# Nanobody mutants against Streptomyces SsgA

The target was the sporulation protein SsgA from Streptomyces.

Target sequence: MSALRRQERQDGAVVRTVERELEFELVQPSRPGAPHPVGVPTRLLYRTDEPGSVRLAFHIESGAPVEWVVERDLLIEGVFRPTGEGEVQVWPSRGDGGRPLVCLALDSPFGRAVLCAPMEPVKAWLERTVILVPPAQDPLPPPTSDDDGDEDGDGDGDGPG

Starting nanobody sequence: QVQLVESGGALVQPGGSLRLSCAASGFTSSSIEMRWYRQAPGKEREWVAGIHLLLDIPSYEDSVKGRFTISRDDARNTVYLQMNSLKPEDTAVYYCAKIDVTRSSQEKYYWGQGTQVTVSS

Folding the sequences together gives this model.
């Protein structure tokens, strides 16, 4: 379970949410041998007291939903290009008839699951979150940070983009 | 390599307008955001405005909302900051920044050299 913030606030600070319900298609279940893709009711949730994160609640089976907390920027980037390392990977795809999709791979101790959703409702929900809470406003480090070097080749990420 | 060049800073009277430009070269697909920051003498650099390069959504710090507008020209790889109704407190060096995300999910920041904006009565 990811770190949860307090969901309620005192009168002077209000937690707002941006929520979307839609159906993901489970393309690759974490356990092999599952049947063809299954529609998974999913709740997308953004909370203003956790501004860098989004919550995805997947209702895969009867019972408690499977919740994932994902970085908002990771999910946004994944709408436009493959991104992510470790437990969450996101990439754009196309379904039958060329319909735009966004896909997630979720790695857990129980295996890797792949789910896909229509791109436009996910993108529209993400847009509402950015309008409500713009990206981080803290000052950036001074220009002399280690990776802002004058020229000396860049770091590892030399693979194709 | 990525280079950012700001231009458009000038001396202007209160209530005046300026348009800043930030031309980027060496643009890569890993870029996620362009931002404007400013730094007044003796103060820390502060965020002013940003535009999400993938979503194409502008955002603004509260004190500039309604006065400043960020926009982009993809053909020229340039981001603009239109500043209207300028106040003496807008006096600062304005910096453009580009934010990239590497394959290791670390943010990589690129800065321009800055352009001076002076609002003087």
């Amino acid at each position: 379970m990811s770190a949860l913030r307090r969901q309620e606030r005192q009168d002077g600070a209000v937690v707002r949410t941006v929520e979307r319900e839609l159906e993901f298609e489970l393309v690759q279940p974490s356990r092999p041998g599952a049947p063809h893709p299954v529609g998974v009711p999913t709740r997308l949730l953004y909370r203003t007291d956790e501004p860098g994160s989004v919550r995805l609640a997947f209702h895969i089976e009867s019972g408690a939903p499977v919740e994932w907390v994902v970085e908002r920027d990771l999910l946004i980037e994944g709408v436009f290009r493959p991104t992510g390392e470790g437990e969450v990977q996101v990439w754009p795809s196309r379904g039958d008839g060329g319909r735009p999709l966004v896909c997630l791979a979720l790695d857990s101790p129980f295996g890797r699951a792949v789910l896909c959703a229509p791109m436009e409702p996910v993108k529209a929900w993400l847009e509402r979150t950015v309008i409500l809470v713009p990206p981080a406003q803290d000052p950036l480090p001074p220009p002399t940070s280690d990776d802002d070097g004058d020229e000396d080749g860049d770091g590892d990420g030399d693979g194709p983009g | 390599q990525v280079q950012l060049v700001e231009s458009g800073g000038a001396l202007v009277q209160p209530g005046g307008s300026l348009r800043l430009s930030c031309a980027a070269s060496g643009f890569t697909s890993s870029s996620i955001e362009m931002r404007w920051y400013r730094q007044a003498p003796g103060k820390e650099r502060e965020w002013v405005a940003g535009i999400h390069l993938l979503l194409d959504i502008p955002s603004y710090e509260d004190s500039v909302k309604g006065r400043f507008t960020i926009s982009r020209d993809d053909a020229r790889n340039t981001v603009y900051l239109q500043m209207n109704s300028l106040k003496p407190e807008d006096t600062a060096v304005y910096y453009c920044a580009k934010i990239d995300v590497t394959r290791s999910s670390q943010e990589k920041y690129y800065w321009g050299q800055g352009t001076q904006v002076t609002v003087s009565s």

All structures and binding effects were computed rather than measured, and should be read as predictions.

## L55R

The nanobody mutation L55R (sequential numbering) lowered predicted affinity relative to the starting design, which served as the reference until a mutant surpassed it. L55, in CDR2, had packed against target I76, F80, K123, E127 and V130. The mutant had no reliable pose, perhaps because this largely nonpolar patch accommodated a charge poorly.

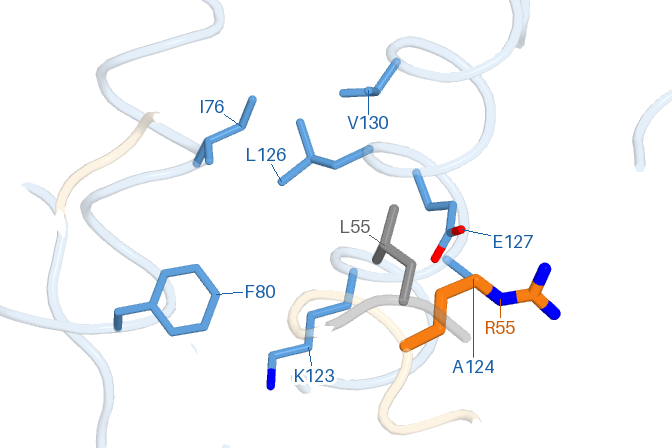
L55R beside target I76, F80, K123, E127 and V130, with the old side chain gray, the new one orange and target residues blue. Here and below, any dashes link polar atoms that lie close in one sampled model; the text goes by what most predictions agree on, which may be fewer bonds.

## S30Y/L55Y

S30Y/L55Y was predicted to bind worse. S30, in CDR1, had only grazed target R81, whereas L55 had lain among several helical residues. The mutant could not be placed confidently. Tyrosine may have been too bulky at position 55, but neither mutation was tested alone.

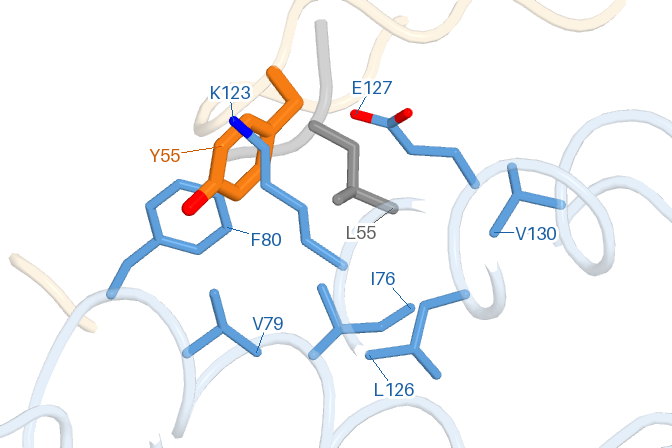
L55Y overlaid on the reference pose, near target I76, F80, K123, E127 and V130.

## E33R/L54Y

Predicted binding was weaker with E33R/L54Y. In the reference, E33 of CDR1 rested on target P135, and L54 of CDR2 on target I76 and F80. Either the charge reversal or the larger aromatic side chain could have disturbed this fit, but no dependable pose emerged.

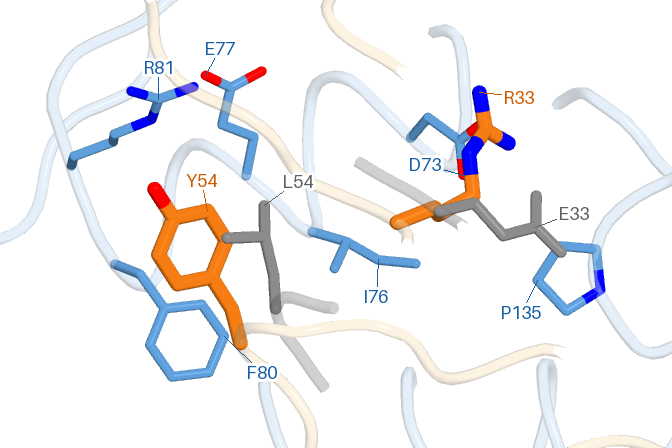
E33R/L54Y with target I76, E77, F80 and P135.

## V101L

V101L raised predicted affinity and became the reference. Valine at this CDR3 position had scarcely reached target E77, while leucine packed against both D73 and E77 in a shifted pose. Its extra carbon probably bridged a gap to the helix, where even acidic residues offer methylene groups for packing.

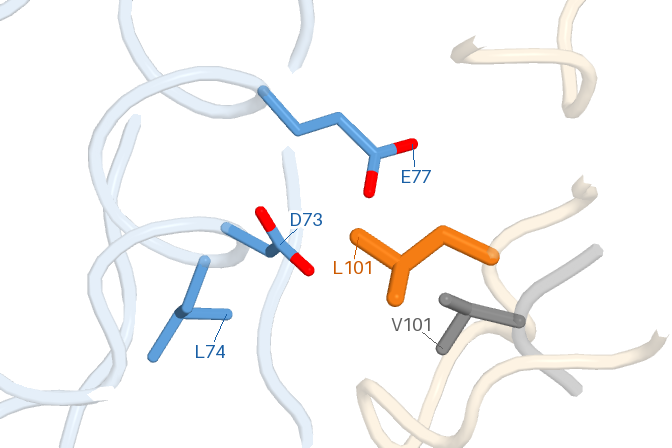
V101L with target D73, L74 and E77.

## S30N

S30N was expected to be a weaker binder than the V101L reference. Like serine, asparagine made only marginal contact with target R81. Elsewhere, binder L101 lost its packing against target E77, suggesting an indirect cost with no local gain.

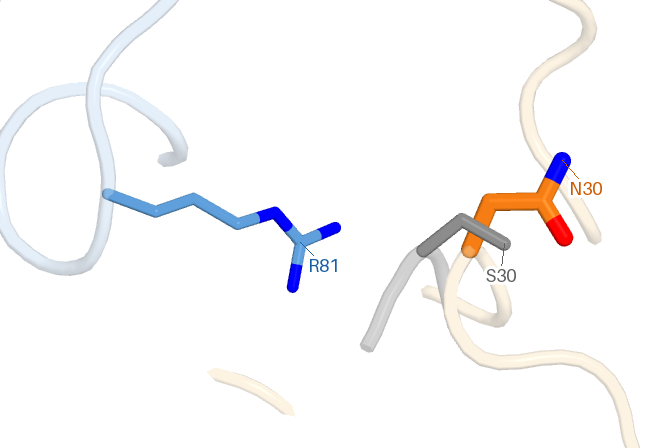
S30N beside target R81.

## I57H

Predicted affinity fell sharply with I57H. I57, in CDR2, had lain against target E127 and I131, and the mutant lacked a trustworthy pose. A flat, polar ring may have been a poor substitute for a branched aliphatic side chain on this helix.

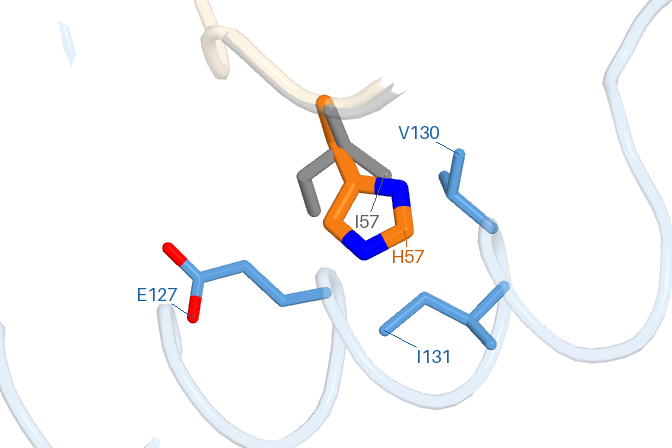
I57H overlaid on the reference pose, near target E127, V130 and I131.

## R103K

R103K was predicted to weaken binding. R103, in CDR3, had packed and formed a salt bridge with target E85, but lysine kept no stable contact despite its equal charge. Arginine's reach and broad guanidinium group may have mattered. As the pose shifted, binder W47 lost contact with target P134 and binder L101 with target E77, although binder I57 gained target V130.

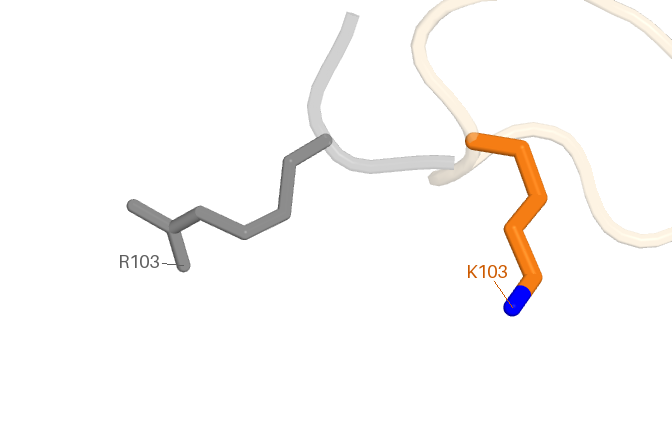
R103K with the reference binder overlaid on the mutant pose.

## S31G/Y109E

The S31G/Y109E mutant was predicted to bind worse. Glycine gave up the faint contact between CDR1 residue S31 and target R81, while glutamate in CDR3 still lay against target L140, as tyrosine had. The pose moved, again separating binder W47 and L101 from target P134 and E77, respectively. A charge beside leucine or a more flexible CDR1 could have contributed.

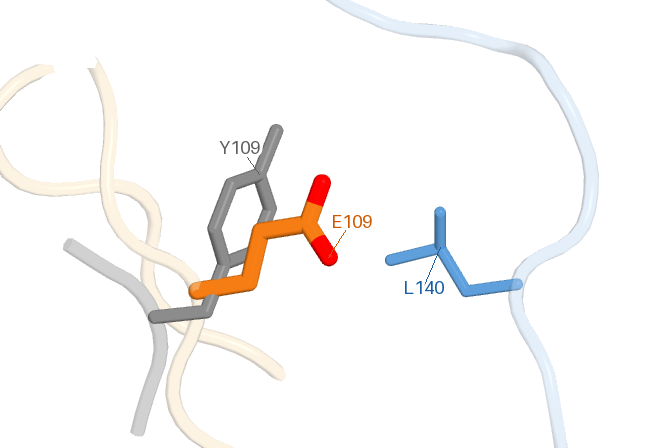
Y109E beside target L140.

## S105G

With S105G, predicted affinity fell. S105, in CDR3, had brushed target E71 and L74, whereas glycine made no persistent contact and the nanobody adopted a different pose. Such slight contacts did not readily explain the result, though added loop flexibility might.

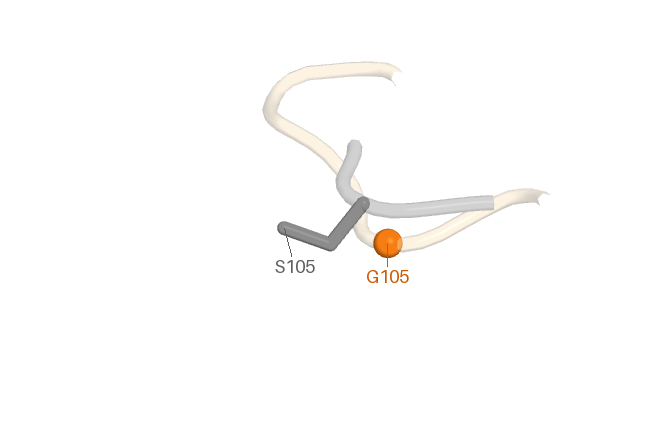
S105G with the reference binder overlaid on the mutant pose.

## I57Y/L101I

I57Y/L101I was expected to be a much weaker binder. It altered both the side chain facing target E127 and I131 and the one facing D73 and E77, and yielded no reliable pose. The result echoed I57H in suggesting that rings fitted poorly at position 57, although the changed branching at position 101 could also have been costly.

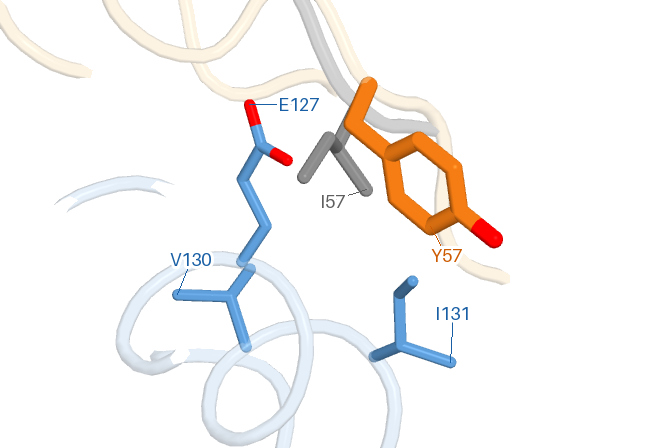
I57Y overlaid on the reference pose, near target E127, V130 and I131.

## S105L/E107R

S105L/E107R was predicted to strengthen binding and joined V101L in the reference. L105 packed against target E71 and L74, which serine had hardly reached. Nearby in CDR3, E107 had held a negative charge close to target D73, whereas arginine formed salt bridges with D73 and D138. In the shifted pose, binder R35 also gained a hydrogen bond to the backbone of target P135. Both fuller packing and complementary charge plausibly helped, but their contributions were not separated.

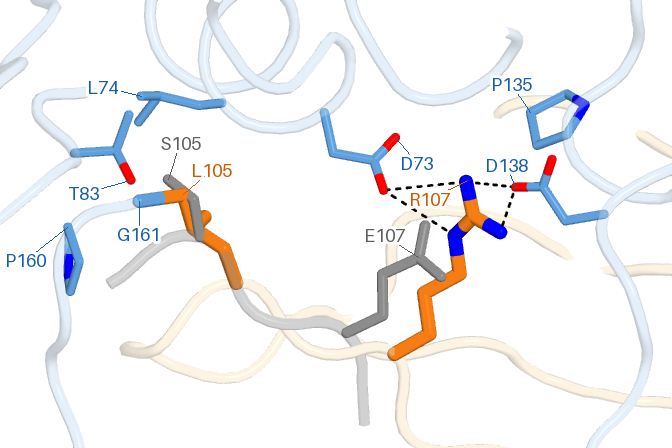
S105L/E107R with target D73, L74, P135 and D138.

## L55I/R107N

Against the updated reference, predicted binding was far weaker for L55I/R107N, and its pose was uncertain. Asparagine removed the charge that had paired with target D73 and D138. Isoleucine moved a branch point toward the backbone, possibly spoiling the fit among target I76, F80 and V130. Either change could have been responsible.

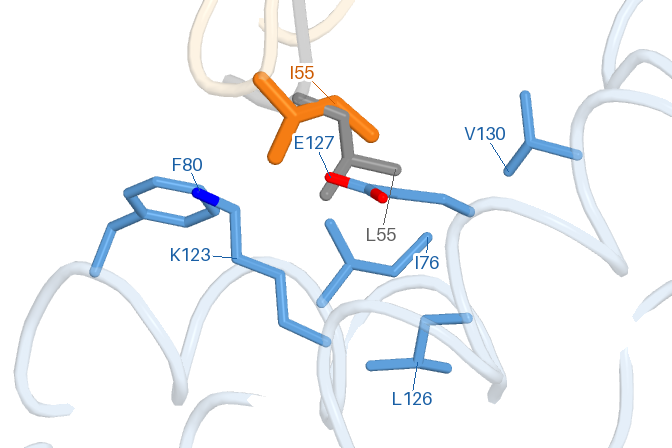
L55I overlaid on the reference pose, near target I76, F80, K123, E127 and V130.

## R107S

R107S alone caused a large fall in predicted affinity. The mutant could not be positioned with confidence. Serine was probably too short to replace arginine's contacts with target D73 and D138 or to offer useful packing instead.

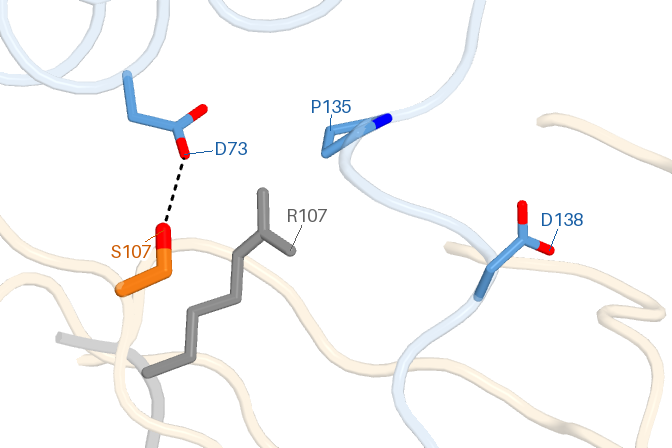
R107S with target D73, P135 and D138.

## R107L

R107L left predicted affinity about unchanged, and the reference was retained. The salt bridges to target D73 and D138 disappeared, and leucine instead met target L26, Q28 and V38 in a different pose. This alternative packing may have compensated, so the result did not show that leucine suited the acidic site.

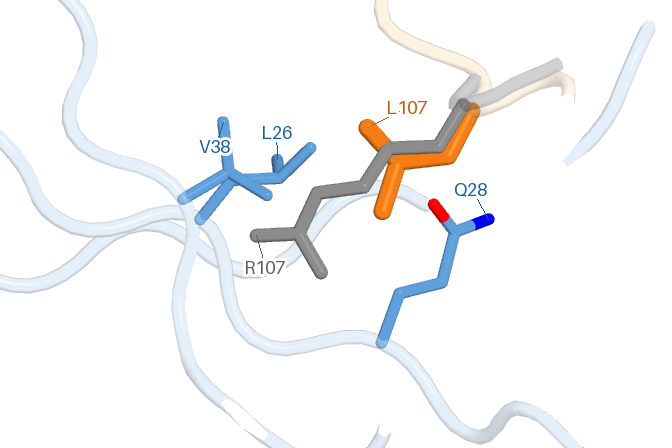
R107L with the reference binder overlaid on the mutant pose, near target L26, Q28 and V38.

## R103F/R107N

R103F/R107N was predicted to bind much worse. Phenylalanine made no lasting contact in place of the salt bridge to target E85, and asparagine only skimmed target D73. The pose shifted, and binder R35 and Y37 formed new hydrogen bonds to the target backbone at A136 and D138. These apparently did not offset the combined loss of both arginines.

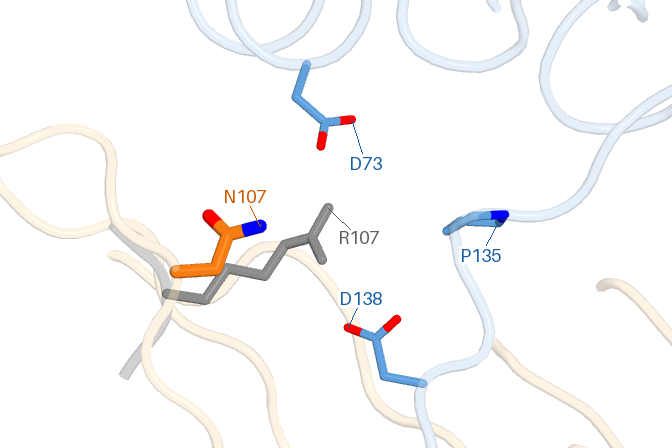
R107N with target D73, P135 and D138.

## R107H

R107H was predicted to bind about as well as the reference and was not carried forward. Histidine replaced the salt bridges with a hydrogen bond to target D73. A shift in pose also brought binder W47 against target Q137 and binder W111 against target P141. Together, these contacts may have substituted for arginine's charge pairing.

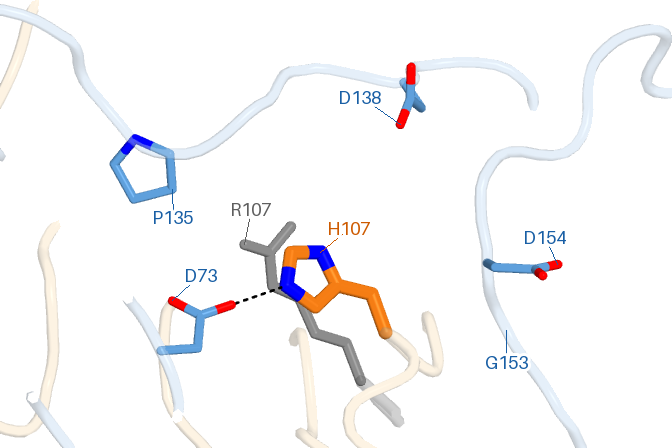
R107H with target D73, P135, D138, G153 and D154.

## E33D/R107P

Predicted affinity fell steeply for E33D/R107P. Aspartate preserved the packing against target P135, but proline made no sustained contact in place of the bridges to target D73 and D138. The pose shifted, and binder L105 and Y109 lost contact with target E71 and P141, respectively. Proline may have distorted CDR3, although a cost from E33D could not be excluded.

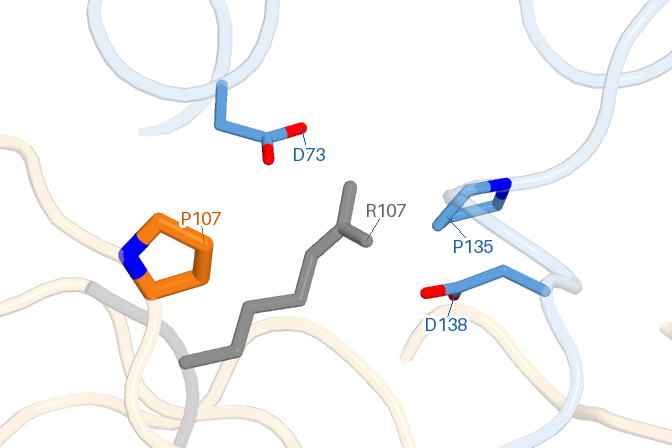
R107P with target D73, P135 and D138.

## R35M

R35M was expected to be a stronger binder and became the reference. Methionine at this CDR1 position kept the packing against target A136 but gave up the hydrogen bond to the P135 backbone. In the shifted pose, binder H52 and I99 packed against target P135, and binder S30 hydrogen-bonded to target E77. Binder Y37 and W111 left target L140, and binder L105 left target E71. A smaller, neutral side chain may have let the nanobody settle more closely around P135, outweighing those losses.

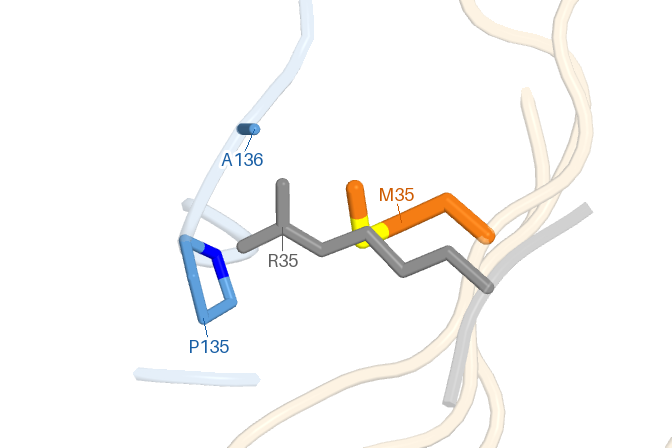
R35M beside target P135 and A136.

## R35M/V101L/S105L/E107R

The best design overall carried R35M/V101L/S105L/E107R. It had a confidently modelled interface and was predicted to bind far better than the starting nanobody.

Final sequence: QVQLVESGGALVQPGGSLRLSCAASGFTSSSIEMMWYRQAPGKEREWVAGIHLLLDIPSYEDSVKGRFTISRDDARNTVYLQMNSLKPEDTAVYYCAKIDLTRSLQRKYYWGQGTQVTVSS

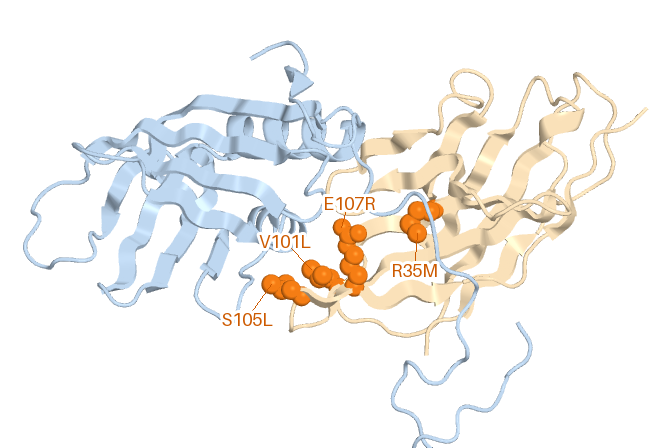
The final complex, with SsgA pale blue, the nanobody pale orange and the side chains of R35M/V101L/S105L/E107R as orange spheres.

## What the predictions favored

On the target helices, the predictions favored aliphatic side chains of suitable reach. Binder L54, L55 and I57 covered the surface formed by target I76, F80, V130 and I131, while binder L101 and L105 reached target D73, E77 and L74. Along the target loop from P134 to Q137, binder E33, W47, H52 and I99 supplied packing, and methionine was preferred to arginine at binder position 35.

Acidic target residues were well matched by arginine, with binder position 103 facing E85 and position 107 facing D73. At position 107, histidine was a comparable alternative, as was leucine in a different pose.

The predictions disfavored arginine at binder position 55, histidine at 57, asparagine at 30, lysine at 103, glycine at 105 and serine at 107. Tyrosine at 54, 55 or 57, isoleucine at 55 or 101, and asparagine or proline at 107 also appeared best avoided, although that evidence came only from double mutants.